Designing a minibinder for a Pedobacter PsbP C-terminal domain-containing protein

The target is a PsbP C-terminal domain-containing protein from Pedobacter.

Target sequence, possibly a single domain of the protein: MKTTFLSVLALMLLLSACKYSSTKKKEFVLYSKEGWSFSLPKYWKVKKDRPIEGVPNSRFISASDDEPFSKDAYLIITAIDSVSVEKNLENLIIQSRASYHKRKIEFGMLNQPKEIMVGKQKVLRADFETKVITNRNKGSFSVFNWKGKTYSFIFSADVKDKKENFNVVDSVIKSLNVK

Starting minibinder, 74 residues: NDEEEYNKYLIKFLRRLVKKLRKAKKKGIDDDLIVLSTAAQYVINKNVGDKIKDKDAKKEVKKLIEELRELLEQ

The two are predicted to dock like this:
């Protein structure tokens, strides 16, 4: 009986490990600091995490793929006391278009803003593309209200980047916890 | 007198925010442009000058908020 039970248990653990391994290429780990937590790929690094100067109850986070020879995938998060999600998204588009233009980088929106569900969170999202010479990036602006704050997410990655990097925004939103 | 100290701090902060946002828009995008424009949206949404009693301070704050609004619309 004991050896049969141990064999069944070992088989169930092996099946779980195999299924887990076959559905993941890179590990996501928890970032936890100053009452915030969320999941990032292990090879990503939070580069900046601080309040926005002069704005009470605010947060600014900058993170990116930190692997050697990375394609510079990045995420910028801001949180402030609630404002219009539509105006916040409009501001992100206006400021980004102006900035890319000054850097001589082509910038275009791929779609109109649309409401989507990311886990249980209603998110206003618009996708964009940038192009310089032979490099093409795809990105998104994502804005939502949650617990009295407006959160904005700016993501960009090379279109040839690894699949896991294109899941980062949704992974962060789904795993976000604020105490 | 506490109100006078607060108004001076607010005006100093708003002047610096306008200056930094204008500079960030001239230089092109980086983290500063997103952070500064987000701070400007907060300031505009809160109508921070509406409760100021000193008429000169209120006028200056309203002027600075309008400058921020114009910068965000460019």
């Amino acid at each position: 009986m004991k050896t049969t039970f141990l064999s069944v248990l070992a088989l169930m653990l092996l099946l779980s490990a195999c299924k887990y391994s076959s559905t993941k290429k890179k590990e996501f780990v928890l970032y936890s600091k100053e009452g915030w937590s969320f999941s990032l790929p292990k090879y990503w690094k939070v580069k900046k995490d601080r309040p926005i100067e002069g704005v009470p109850n605010s947060r600014f986070i900058s993170a990116s793929d930190d692997e050697p020879f990375s394609k510079d995938a990045y995420l910028i998060i801001t949180a402030i006391d609630s404002v219009s999600v539509e105006k916040n998204l409009e501001n992100l588009i206006i400021q980004s278009r102006a900035s890319y233009h000054k850097r001589k980088i082509e910038f275009g929106m791929l779609n109109q803003p649309k409401e989507i569900m990311v886990g249980k969170q209603k998110v206003l999202r618009a996708d964009f593309e940038t192009k310089v010479i032979t490099n093409r990036n795809k990105g998104s602006f994502s804005v939502f209200n949650w617990k009295g704050k407006t959160y904005s997410f700016i993501f960009s990655a090379d279109v040839k980047d690894k699949k896991e990097n294109f899941n980062v925004v949704d992974s962060v939103i789904k795993s976000l916890n604020v105490k | 007198n506490d109100e006078e100290e607060y108004n001076k701090y607010l005006i100093k902060f708003l002047r610096r925010l306008v200056k930094k946002l204008r500079k960030a828009k001239k230089k092109g995008i980086d983290d500063d442009l997103i952070v500064l424009s987000t701070a400007a949206q907060y300031v505009i949404n809160k109508n921070v000058g509406d409760k100021i009693k000193d008429k000169d301070a209120k006028k200056e704050v309203k002027k600075l908020i309008e400058e921020l609004r114009e910068l965000l619309e460019q």

All the structures and binding effects described here come from computation rather than measurement.

Trial 1. G28→H changes a binder loop glycine that only grazes target S99 and K102. The variant is a poorer predicted binder than the starting design, which remains the parent sequence, the best design so far and the base for the next mutation. The histidine does rest against target R103, but the loop may need glycine's small size or flexibility more than it needs that contact.

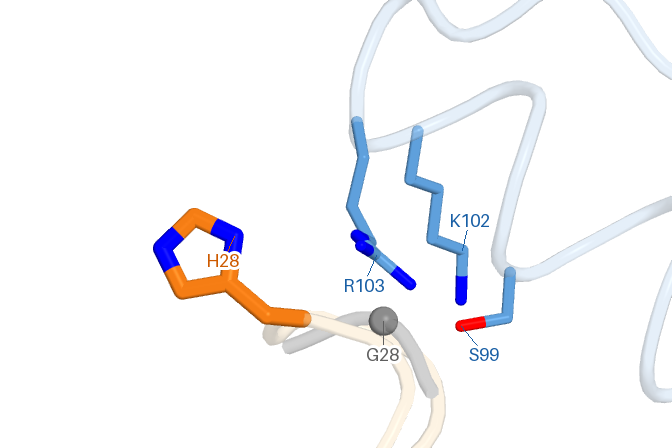
G28→H beside target S99, K102 and R103, with the old side chain in gray, the new one in orange and target residues in blue. In every panel, a dashed line is a polar contact in that particular model; the discussion ignores those that don't recur across predictions.

Trial 2. V35→M/L72→P alters a helix 2 valine that sits against target I52 and F60, and a helix 3 leucine whose backbone hydrogen-bonds to target Q95. The result is expected to be a weaker binder. M35 adds target R50 to its contacts and P72 lies against target I94 and Q95, but binder K25 and L33 lose their hold on Q95. Proline may disturb helix 3, though its effect cannot be separated from the methionine's.

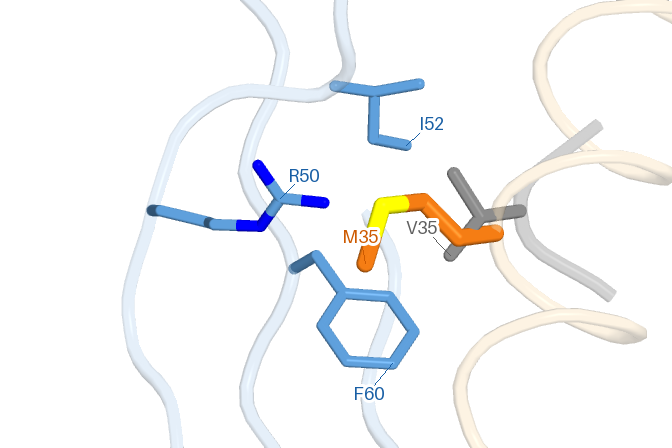
V35→M with target R50, I52 and F60.

Trial 3. F13→T replaces a helix 1 phenylalanine that lies over target G54. This makes a poorer predicted binder. Threonine hardly reaches G54, and helix 2 gains some contacts while losing others. Glycine leaves the target backbone exposed, and a broad ring probably covers that surface better than a short, branched side chain.

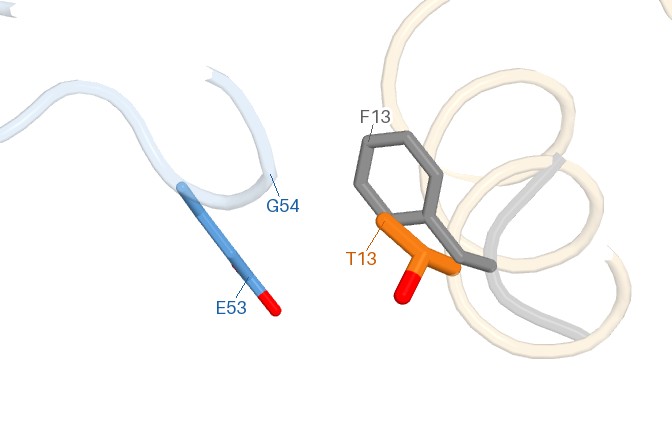
F13→T near target E53 and G54.

Trial 4. F13→L/R16→W changes the same ring over target G54, along with a helix 1 arginine that forms a salt bridge with target E53. A much weaker binder is expected. The binder cannot be placed reliably, so there are no new contacts to read. Removing both the ring and the charge may leave helix 1 too little grip on this target loop.

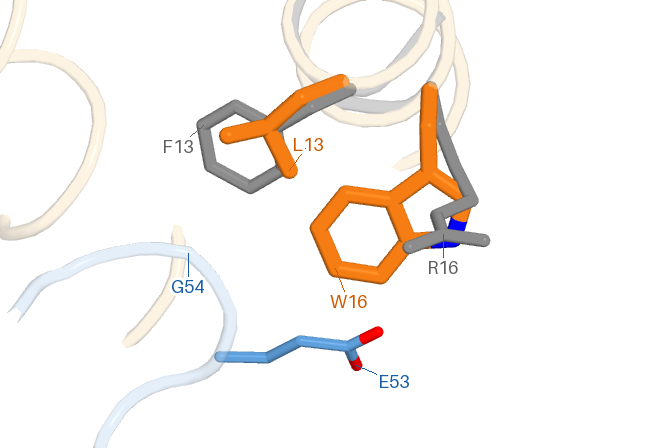
F13→L/R16→W with target E53 and G54.

Trial 5. N45→A trims a helix 2 asparagine that hydrogen-bonds to the backbone of target S82 and touches V83. Predicted binding is about the same, and the parent sequence stays. Alanine makes no consistent contact, and the binder sits differently on the target. The asparagine's contacts may be dispensable, or the new placement may compensate for them.

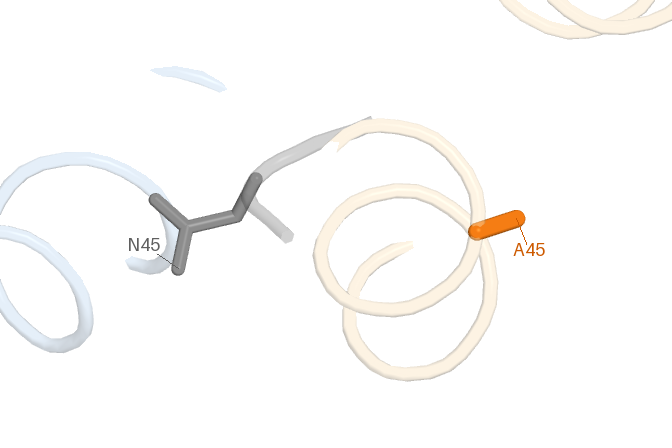
N45→A, with the old binder overlaid on the new pose and no target residue near enough to draw.

Trial 6. F13→Y/Q41→E adds a hydroxyl to the ring over target G54 and puts an acid in place of a helix 2 glutamine that leans on target N91. The pair gives a better predicted binder and becomes the parent sequence. Y13 covers target E53 and G54 and hydrogen-bonds to the E53 backbone, while E41 hydrogen-bonds to both the side chain and backbone of target N88. These bonds plausibly outweigh the one lost between binder S37 and target N91, but neither mutation can be credited alone.

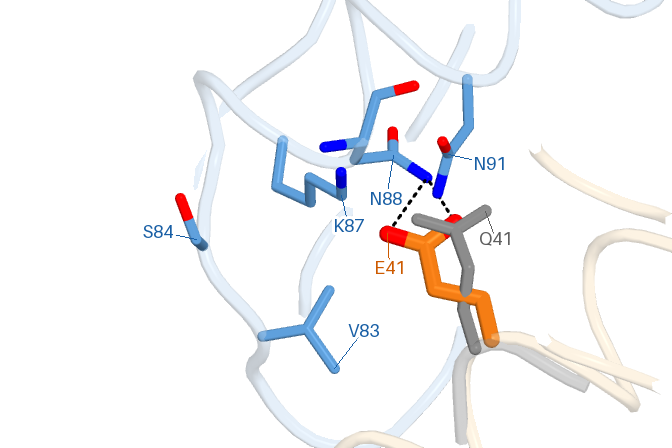
Q41→E among target V83, S84, K87, N88 and N91.

Trial 7. Q74→I changes the binder's last residue, which brushes target I94, Q95 and A98. The variant is expected to be a weaker binder and is set aside. Isoleucine finds no lasting contact. An exposed chain end may suit a polar residue better, although the contacts offer little explanation.

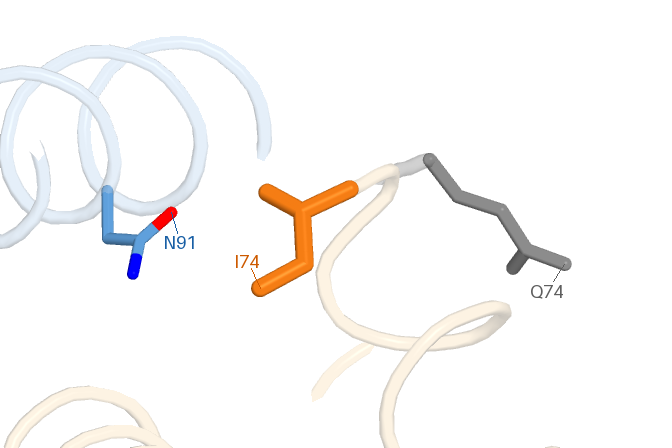
Q74→I and target N91, with the old binder overlaid on the new pose.

Trial 8. L71→F enlarges a helix 3 leucine that just reaches target Q95. It yields a poorer predicted binder. The ring makes no more contact than leucine does, while binder K25 loses its hydrogen bond to Q95 and binder S37 no longer rests against it. The added bulk may unsettle the residues gathered around this glutamine.

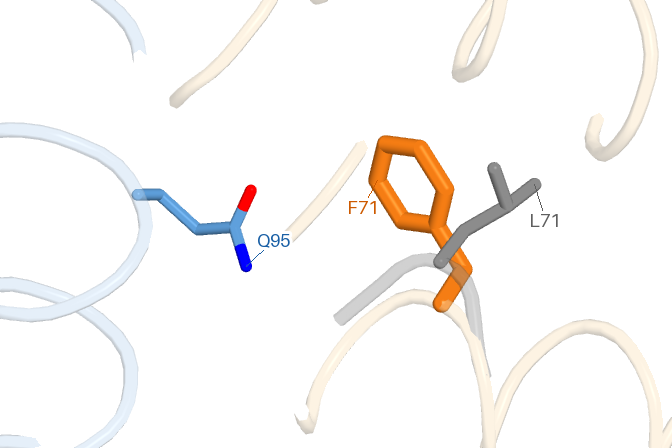
L71→F next to target Q95.

Trial 9. D30→G/A39→L changes two helix 2 residues. The aspartate hydrogen-bonds to target S99 and forms a salt bridge with R103, and the alanine lightly touches target I52 and V55. This is a far poorer predicted binder, with no dependable placement on the target. Glycine removes the polar side chain and may loosen the helix, while leucine may crowd the target loop; either could be responsible.

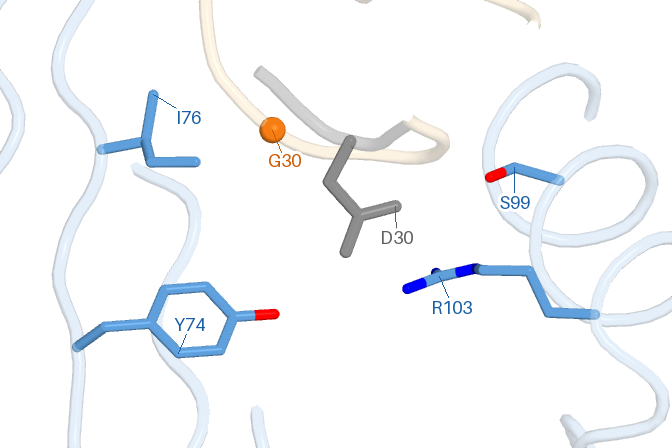
D30→G with target Y74, I76, S99 and R103.

Trial 10. K25→L replaces the helix 1 lysine that hydrogen-bonds to target Q95. The design is expected to be a much weaker binder. Leucine only skims target Q95 and K102, and binder L71 and L72 pick up contacts with Q95. Those apparently cannot substitute for lysine's long side chain and charged tip.

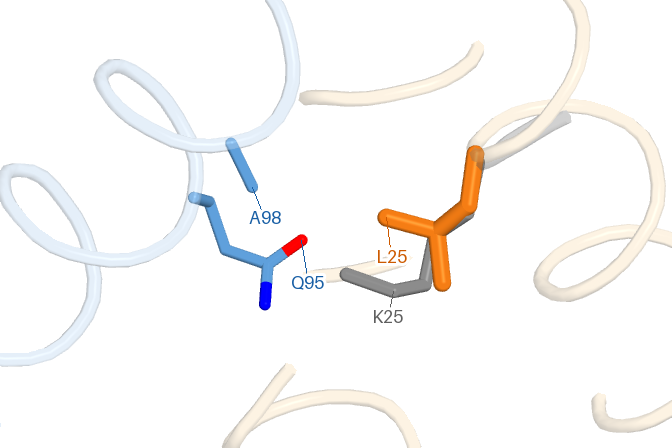
K25→L near target Q95 and A98.

Trial 11. D31→E/N45→A lengthens a helix 2 aspartate that pairs with target K48 and rests on F60, and shortens the asparagine touching target V83. Together they produce a far poorer predicted binder. The binder shifts, E31 forms a salt bridge with target R103 instead, and A45 has no stable partner. Since N45→A alone is neutral in the earlier parent sequence, suspicion falls on glutamate's extra length, though the mutations may interact.

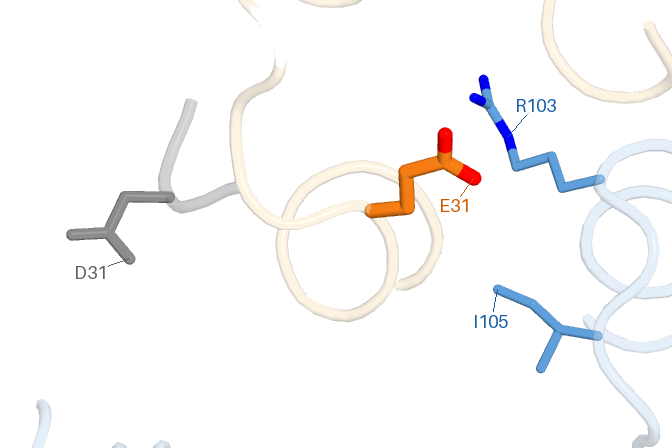
D31→E with target R103 and I105, the old binder overlaid on the new pose.

Trial 12. Y13→F/K46→N removes the hydroxyl from the tyrosine bonded to the target E53 backbone, and replaces a helix 2 lysine that touches target D81 and hydrogen-bonds to the S82 backbone. A weaker binder is expected. F13 still covers target E53 and G54 but lacks the hydrogen bond, and N46 makes no lasting contact. Both mutations give up a bond to the target backbone, so either may contribute.

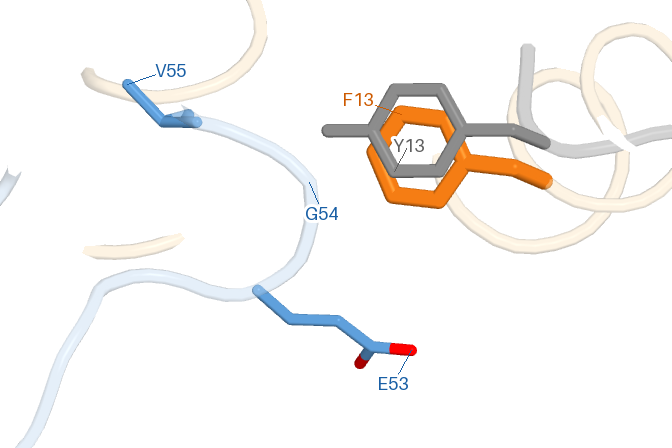
Y13→F against target E53, G54 and V55.

Trial 13. K26→V/G28→N changes a helix 1 lysine that grazes target K102 and the loop glycine, whose backbone now hydrogen-bonds to target S99. The outcome is a poorer predicted binder. V26 remains marginal, while N28 hydrogen-bonds to target S99 and lies against K102 and R103; binder L33 loses its contact with S99. As with histidine, added contacts at position 28 come without improvement, suggesting that the loop prefers glycine, although valine may also carry a cost.

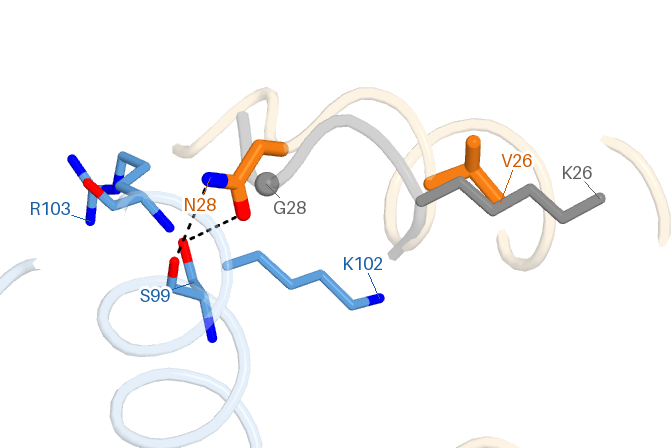
K26→V/G28→N beside target S99, K102 and R103.

Trial 14. V35→L/A39→M enlarges the helix 2 valine on target I52 and F60 and the alanine at the edge of target I52 and V55. This variant is expected to be a much weaker binder. L35 keeps its partners and M39 reaches target I52 and E53. Despite further gains nearby, binder Y13, G28 and L33 lose contacts with target G54, S99 and Q95, respectively. Every trial that enlarges position 35 or 39 fares worse, hinting at limited room, though none tests either position alone.

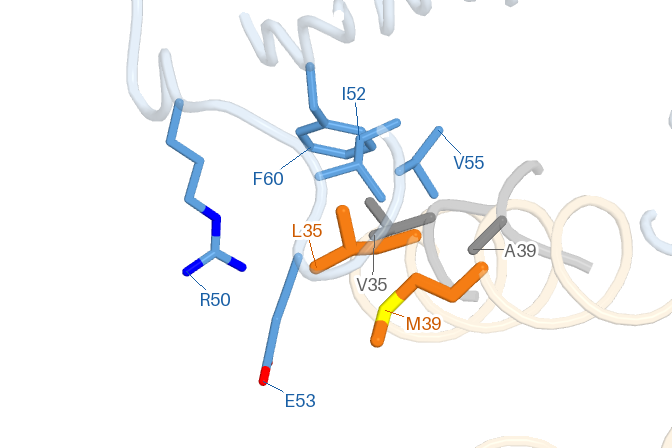
V35→L/A39→M with target R50, I52, E53, V55 and F60.

Trial 15. K25→E reverses the charge of the lysine bonded to target Q95. It makes a far poorer predicted binder. Glutamate still hydrogen-bonds to Q95, but binder D30 loses its bonds to target S99 and R103. Taken with the leucine result, this suggests that a bond to Q95 is not enough, and that lysine's charge or reach helps organize this region.

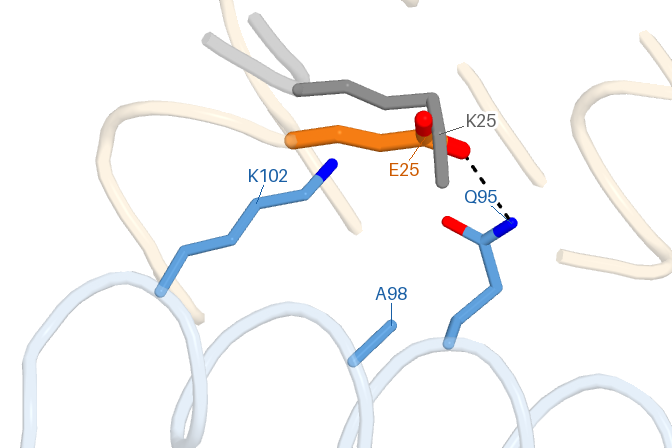
K25→E near target Q95, A98 and K102.

Trial 16. D30→Y puts an aromatic ring in place of the aspartate bonded to target S99 and R103. The design is expected to be a stronger binder and becomes the parent sequence. Tyrosine nestles among target Y74, I76, S96, S99 and I154 and hydrogen-bonds to S96. Filling this partly hydrophobic pocket while satisfying a polar group is probably worth more than the lost salt bridge, which has to compete with water.

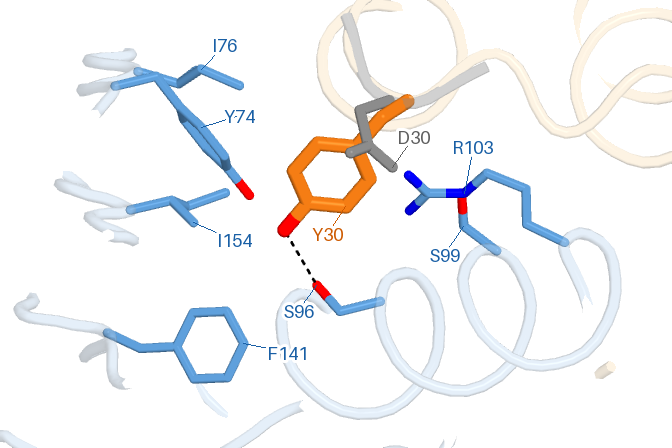
D30→Y among target Y74, I76, S96, S99, R103, F141 and I154.

Trial 17. Y9→W/N45→A changes a helix 1 tyrosine with no consistent target contact and the asparagine against target V83. The combination is a far poorer predicted binder. No reliable bound arrangement emerges, so contacts cannot explain the drop. The earlier tolerance of N45→A points tentatively to tryptophan, perhaps through the binder's own folding, but the parent sequence has changed since that trial.

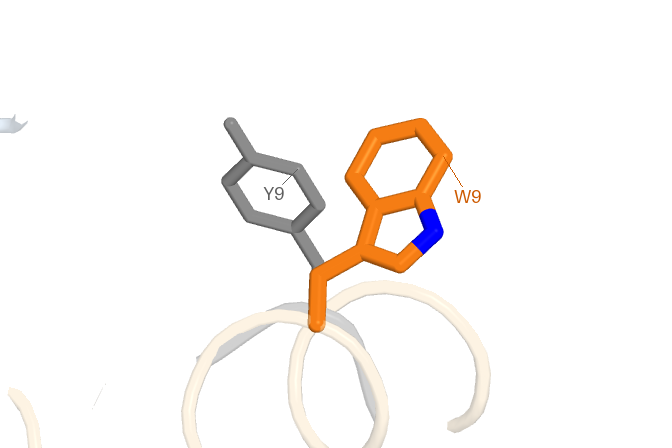
Y9→W, with the variant overlaid on the earlier design's pose and no target residue near enough to draw.

Trial 18. K46→R swaps one positive residue for another at a helix 2 position that now only brushes target D81. Predicted binding is essentially unchanged, and the parent sequence keeps its lysine. Arginine touches D81 just as lightly, which probably explains the lack of effect.

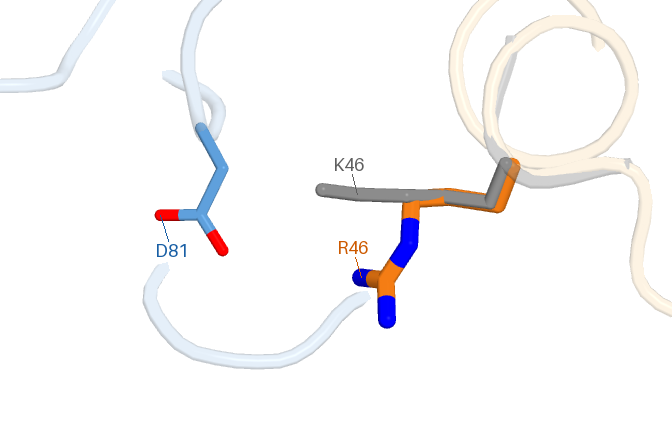
K46→R beside target D81.

The best design is the one from trial 16, which carries F13→Y/D30→Y/Q41→E and is a far better predicted binder than the starting design.

Final sequence: NDEEEYNKYLIKYLRRLVKKLRKAKKKGIYDDLIVLSTAAEYVINKNVGDKIKDKDAKKEVKKLIEELRELLEQ

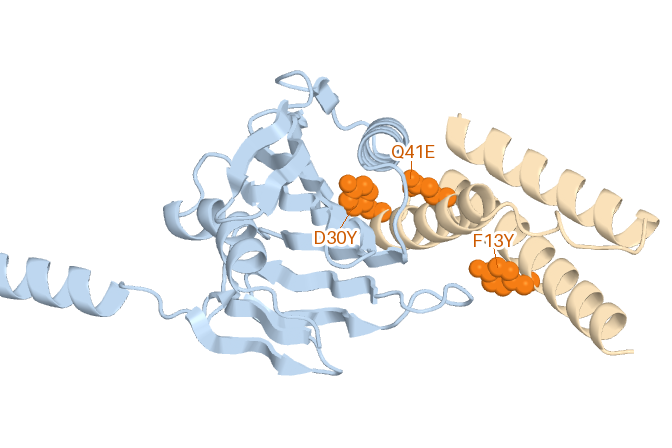
The final complex, with the target in pale blue, the binder in pale orange and the side chains changed by F13→Y/D30→Y/Q41→E as orange spheres.

The predictions favor a binder whose helix 2 carries most of the interface. Position 30 suits a tyrosine, with its ring against target Y74, I76 and I154 and a hydrogen bond to S96. Binder D31 supplies a short acid for target K48, and binder I34, V35, T38 and Y42 cover a hydrophobic surface formed by target I52, V55, P56, F60, I80 and I154. A glutamate at 41 bonding to target N88 and a tyrosine at 13 over target E53 and G54 are favored as a pair.

Around that core, the best model keeps positive binder residues R16 and K20 beside target E53, lysine at 25 and the backbone of L72 bonded to target Q95, and glycine at 28 next to target S99. Positions 45 and 46 tolerate alanine and arginine, respectively, as single mutations, without predicted gain. The predictions argue against losing the ring at 13, replacing K25 or G28, and putting phenylalanine at 71 or isoleucine at 74. On the less direct evidence of paired mutations, they also discourage extra bulk at 35 and 39, a longer acid at 31 and proline at 72.